Side-chain changes in a minibinder against CheD

A binder at this site on the probable bacterial chemoreceptor glutamine deamidase CheD faces mixed chemistry: loop backbone able to form hydrogen bonds, hydrophobic side chains, and charges of both signs. The starting design, a 77-residue minibinder, met this surface mainly with β-strands. All structures and outcomes described here were computed, and remain plausible but untested predictions.

Target sequence: MVKVVEIADMKWAVGNGNVLITYALGSCIGVVLYDPVEMVGAMLHSMLPLSRSDPDKARKNPYMYTDIGVELLLRKVFDLGATRKNLVAKVAGGANLLDDKRFFRIGEKNYMVVRKILWKNNILISGEDVGGSKPRTMVLDMSTWRVTIRSGEKEYEI

Starting binder sequence: DKVVVPVDMSFTLVDEDDGDTLTADVKTDFVLKDPDDRTVTFKHTVKSSKGNTYELVIKAELHDGRWYYDLNYIRPL

Folding the sequences together gives this model.
């Protein structure tokens, strides 16, 4: 089954043969957590770094916000039976315009929030493709347990 | 005959240094100029609470008959 993760959304799958994919990552951040032994995978496409900027909207759609969204992503994979021993984390997106103090630096902040939360949970990011200004498609193939990035005509594993 | 790309993107950002606030409310069916295009970039201008002008750059891609979009970046004008 192919499951597409839209902006401000999270999806998950259990079992071999599923594919999780998210398109058009710009300043939003894509986060994949998976356990290839327990055959659990989940993907988040969050847009804004901190839920405190709009608590009412965060209540209505928590996956829009990276701080809450990553916590929920973690809870989901563990609820589905993933184990810390086998858990793998991959991150993509977080594009940003560099070096302008009047920019809100959404992409950079999204990435930093992901790193902070995963670090607090003793989870290392084993692969990433973040920053710059290029759009990205992120794919988790739950048959090979590979995460690939598509950007322009390029395709590569992270 | 028209191909439209629906975008529904609303958010508030606050600059923590000086309190300048950017509120975006993009709820629009963008009309595709070339109906055969499979990617498109939309630009939307917004003013912050302190009067700074920004451009939201939204990129959309067509996949399997559906359009998927993201906020690509925000830049000053």
């Amino acid at each position: 089954m192919v499951k597409v993760v839209e902006i401000a959304d999270m999806k998950w799958a259990v079992g071999n043969g599923n594919v999780l994919i998210t398109y058009a990552l710009g300043s939003c951040i894509g986060v994949v957590l998976y356990d290839p032994v327990e055959m659990v995978g989940a993907m988040l496409h969050s847009m804004l770094p901190l839920s405190r900027s709009d608590p009412d909207k965060a209540r209505k759609n928590p996956y829009m916000y990276t701080d809450i969204g990553v916590e929920l992503l973690l809870r989901k994979v563990f609820d589905l039976g993933a184990t810390r021993k086998n858990l793998v984390a991959k991150v993509a997106g977080g594009a940003n315009l560099l070096d302008d103090k009047r920019f809100f630096r959404i992409g950079e902040k999204n990435y930093m929030v992901v790193r902070k939360i995963l670090w607090k949970n003793n989870i290392l990011i084993s692969g990433e493709d973040v920053g710059g200004s290029k759009p990205r498609t992120m794919v988790l193939d739950m048959s090979t347990w590979r995460v690939t990035i598509r950007s322009g005509e390029k395709e590569y594993e992270i | 005959d028209k191909v439209v790309v629906p975008v529904d993107m609303s958010f508030t950002l606050v600059d923590e240094d000086d309190g300048d606030t950017l509120t975006a409310d993009v709820k629009t069916d963008f009309v595709l100029k070339d109906p055969d295009d499979r990617t498109v970039t939309f630009k939307h201008t917004v003013k912050s609470s302190k009067g700074n002008t920004y451009e939201l750059v939204i990129k959309a891609e067509l996949h399997d008959g559906r359009w998927y979009y993201d906020l690509n970046y925000i830049r000053p004008l």

Each mutant carried two binder mutations and was compared with the running best, initially the starting design.

The first mutant combined M9W and H63L. Binder M9 had rested against target M47, and H63 against target Y23. The pair was predicted to be very harmful. No reliable bound arrangement emerged, so neither tryptophan's bulk nor the loss of histidine could be singled out.

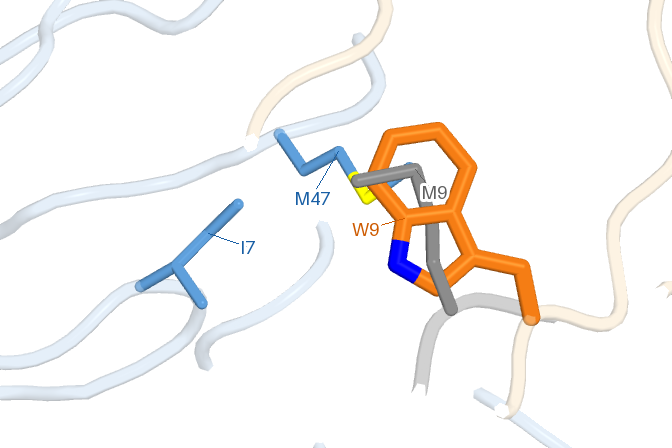
M9W near target I7 and M47, with the old side chain gray, the new one orange and target residues blue. Throughout, dashed lines are the polar contacts of just the one model drawn; the text goes by what most predictions agree on, which may be fewer bonds.

K59F and D70N came next. Binder K59 had grazed target P135, while D70 lay against target A24, L25, G26 and C28, hydrogen bonding to H45 and the G26 backbone. This mutant was predicted to be harmless. F59 reached target A24 and P135, and binder E61 lost contact with A24. N70 kept the bond to target H45 and exchanged the G26 backbone bond for one to A24, suggesting that a neutral polar group could serve here.

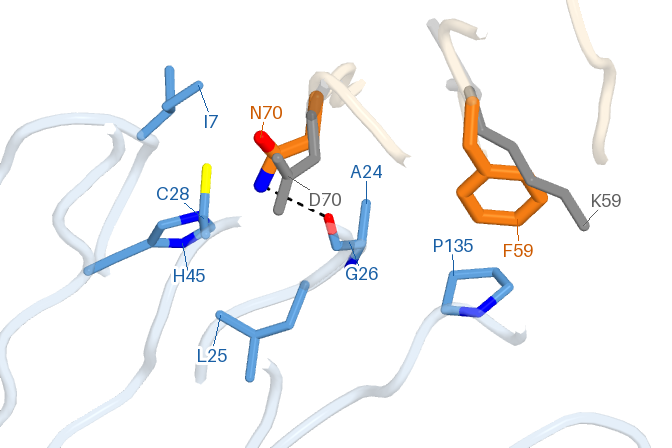
D70N and K59F with target A24, G26, C28, H45 and P135.

E61A and N72S shortened two binder residues: E61 had touched target A24, and N72 had paired backbone to backbone with target S27. The model predicted a very harmful effect. S72 preserved the pairing, while A61 made no stable contact. The contacts did not explain the drop, since the preceding mutant had tolerated losing E61's contact.

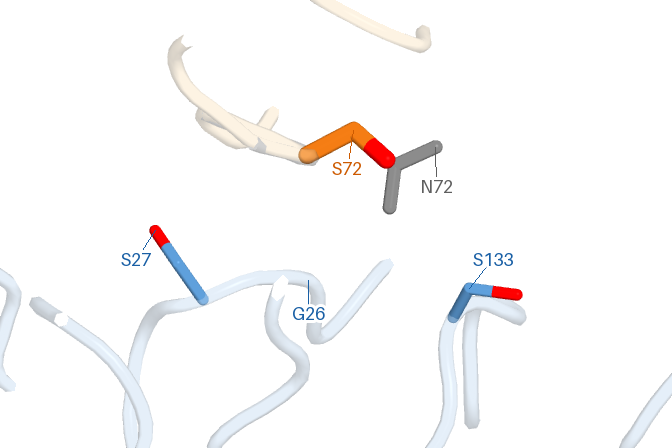
N72S beside target G26, S27 and S133.

K59R altered the binder lysine near target P135, and Y68L replaced a ring spanning target V4, E6 and Y23. Together they were predicted to be harmless. R59 settled against target P135, and L68 retained E6 and Y23, so the reach to V4 appeared dispensable.

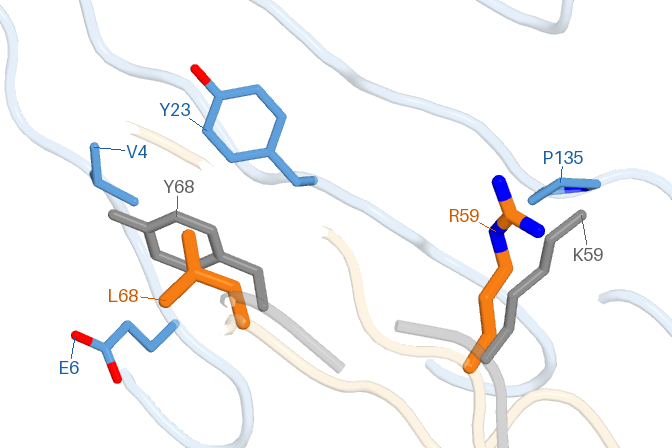
Y68L and K59R with target V4, E6, Y23 and P135.

D15P and P76R changed binder residues that had contacted target F104 and F103, respectively. The predicted effect was again harmless. P15 stayed against target F104, whereas R76 only brushed R102 and F103. Binder E16 lost its salt bridge to target R52, possibly offset by new hydrogen bonds from binder T12 to target S53 and D54.

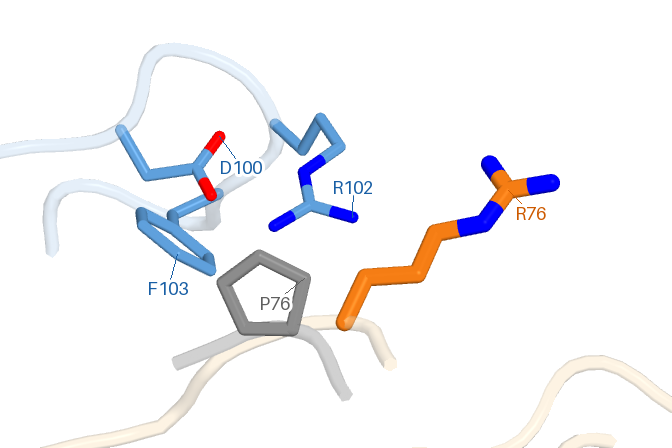
P76R near target D100, R102 and F103.

E16A removed the binder carboxylate paired with target R52, and I74V trimmed a side chain touching target I106. This combination was also predicted to be harmless. A16 had no lasting contact, and V74 met both target F104 and I106. The salt bridge probably contributed little, unless the valine compensated.

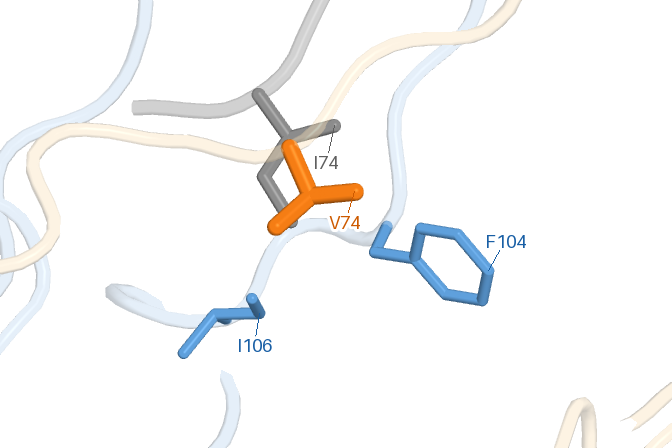
I74V with target F104 and I106.

E61K reversed the binder charge beside target A24, and P76Q replaced the proline against target F103. The result was predicted to be very harmful, and the binder could not be placed with confidence. Both mutants lacking E61 had fared badly while position 76 had accepted arginine, which implicated the glutamate without isolating it.

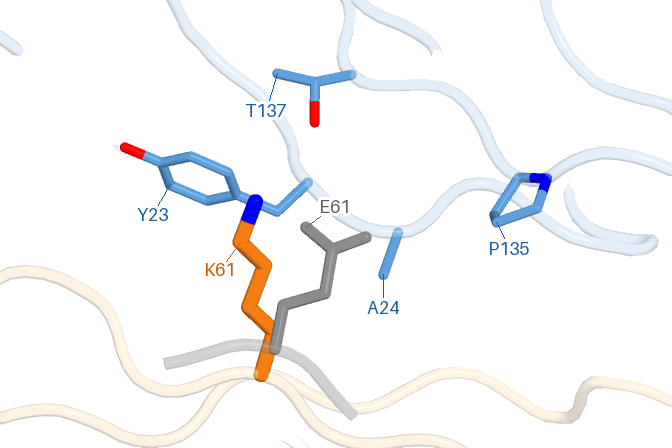
E61K near target Y23, A24, P135 and T137.

Y54F removed a hydroxyl from a binder ring touching target F104. L71I reshaped a residue that had contacted target M47 and hydrogen bonded to S27 through its backbone. These mutations were predicted to be harmless. F54 added target F103 and I71 added target I106, but binder N72 lost its pairing with S27, perhaps cancelling the extra hydrophobic contact.

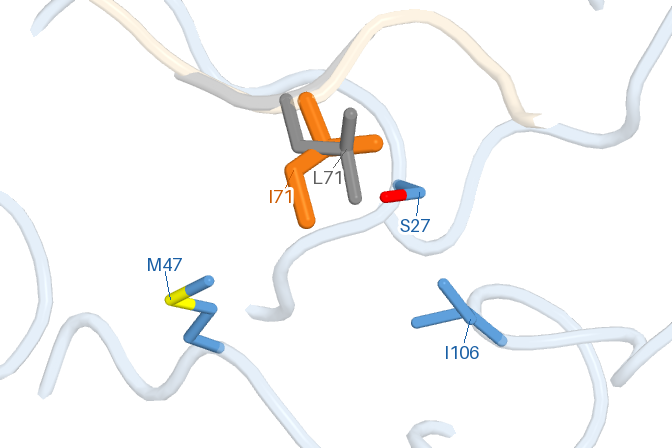
L71I with target S27, M47 and I106.

S10D was paired with R66K. Binder S10 had only skimmed target K57 and M64, and R66 had formed a salt bridge with target E6. The mutant was predicted to be helpful and became the running best. D10 formed a salt bridge with target K57, K66 kept the one with E6, and binder T12 gained a hydrogen bond to target D54. The added charge pair was a plausible cause, although the lysine could also have contributed.

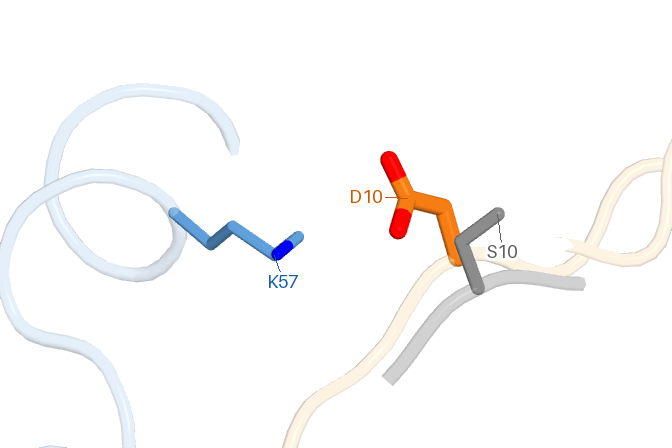
S10D beside target K57.

D10E lengthened the binder acid facing target K57, while L71V shortened the residue against target M47 and S27. The prediction was harmful. Both residues kept their partners, and binder D70 shifted its packing from target A24 to G26. A poorer fit of the longer acid or smaller hydrophobe was possible, but the contacts gave no clear reason.

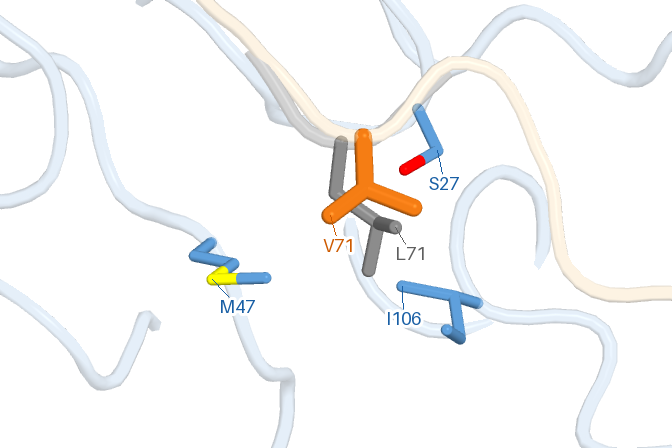
L71V with target S27, M47 and I106.

N52Q changed a binder residue with no persistent target contact, and D70T replaced the aspartate bonded to target H45 and the G26 backbone. This pair was predicted to be harmful. Q52 remained uninvolved. T70 bonded to the target A24 and G26 backbones but lost H45, L25 and C28, and binder T12 lost its bond to target D54. The missing histidine bond, which asparagine had preserved, may have mattered.

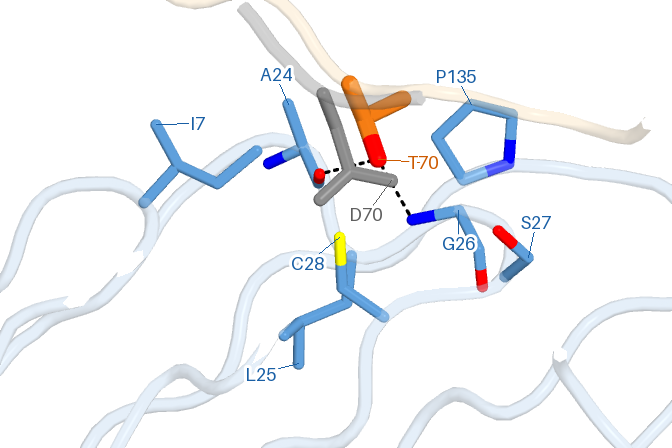
D70T near target A24, L25, G26, S27 and C28.

D70S replaced that same aspartate, together with N72Q at the binder residue paired with target S27. The combination was predicted to be helpful and became the running best. S70 kept only its contact with target A24 and its bond to H45, while Q72 gained a further backbone hydrogen bond to S27. Firmer attachment along this loop may have produced the gain, though neither mutation was tested alone.

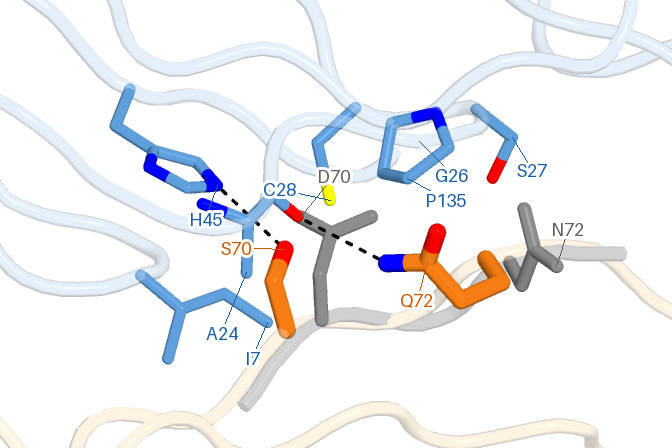
D70S and N72Q with target A24, G26, S27, C28 and H45.

L13K put a charge where binder leucine had touched target F104 and I106, and Q72F replaced the glutamine at target S27. Their joint effect was predicted to be harmful. F72 kept the backbone bonds and added contacts with target G26, K134 and P135. K13 lost target I106 and lay near L48, P49, F104 and the like-charged K109. Repulsion and a charge among hydrophobic groups may have outweighed the gains, which included a salt bridge from binder E16 to target K109.

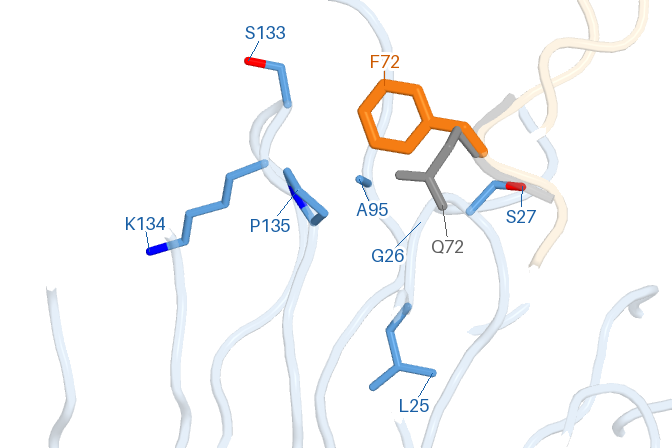
Q72F near target G26, S27, K134 and P135.

Y68V shrank the binder ring covering target V4, E6 and Y23, while I74W enlarged the residue against target I106. The model predicted this to be very harmful. V68 retained only target Y23, W74 touched target F104 and I106, and binder E61 lost target A24. Given the earlier tolerance of L68 and V74, valine may have been too short at 68, or tryptophan too bulky at 74.

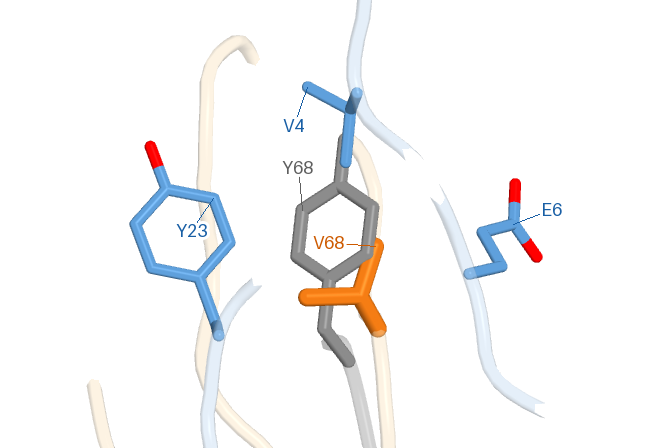
Y68V with target V4, E6 and Y23.

E16M neutralized the binder's partner for target R52, and Q72E placed an acid at the residue bonded to target S27. The mutant was predicted to be harmful. M16 lay against target R52 without a salt bridge, and E72 kept the backbone pairing but lost the additional bond to S27. Because alanine had been tolerated at 16, position 72 seemed the likelier cause.

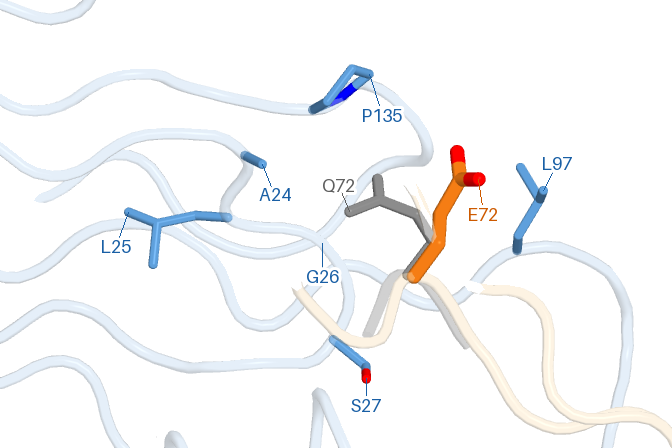
Q72E near target G26, S27, L97 and P135.

D10S and S70D restored two starting residues, replacing the binder aspartate paired with target K57 and the serine touching target A24 and H45. The reversal was predicted to be harmless, and the running best was retained. The salt bridge and the binder T12 bond to target D54 disappeared, while D70 kept H45 and recovered L25, C28 and the G26 backbone. Either these changes offset each other, or K66 and Q72 accounted for more of the earlier gains than the contacts suggested.

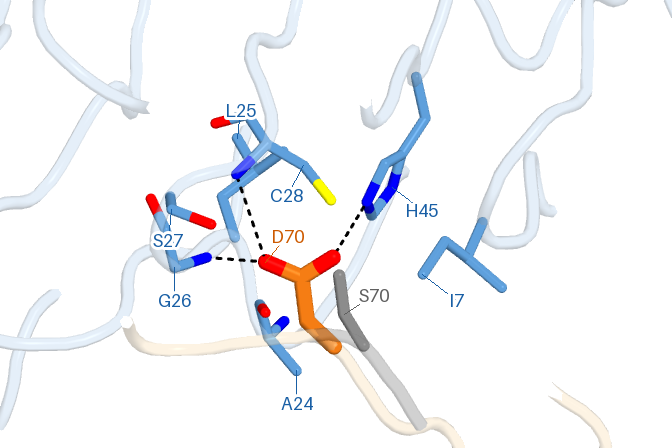
S70D with target A24, L25, G26, C28 and H45.

The best design overall carried S10D, R66K, D70S and N72Q. It was predicted to improve on the start, and its interface was modelled with confidence.

Final binder sequence: DKVVVPVDMDFTLVDEDDGDTLTADVKTDFVLKDPDDRTVTFKHTVKSSKGNTYELVIKAELHDGKWYYSLQYIRPL

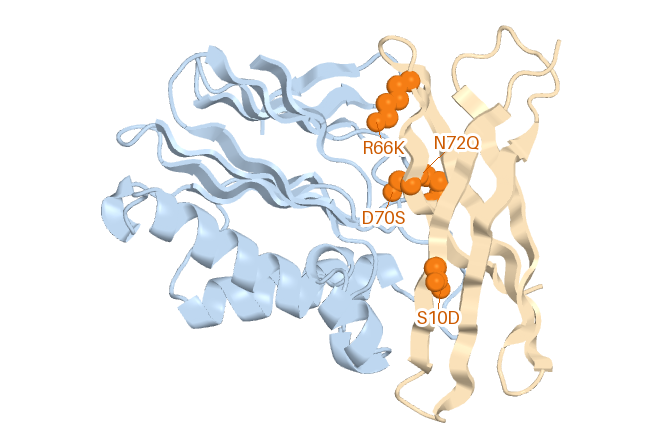
The final complex, with the target pale blue, the binder pale orange and side chains that differ from the start as orange spheres.

Within the limits of paired mutations, the predictions favored backbone bonding from binder positions 71 and 72 to target S27, with leucine or isoleucine at 71 and glutamine at 72. They favored a small polar residue at 70 that could bond to target H45, with serine, aspartate and asparagine all accepted. Hydrophobic contact came from binder M9 and F11 at target M47 and L48, and from L13, an aromatic residue at 54, and isoleucine or valine at 74 around target F103, F104 and I106. Position 68 suited tyrosine or leucine against target E6 and Y23.

Among charges, the predictions favored keeping binder E61 and placing lysine at 66 opposite target E6. Aspartate at 10 complemented target K57 but appeared optional, as did the salt bridge to target R52. They argued against replacing binder M9 and H63 together, and for caution with tryptophan at 74, valine at 68 or 71, threonine at 70, lysine at 13, glutamate at 10, and serine, glutamate or phenylalanine at 72.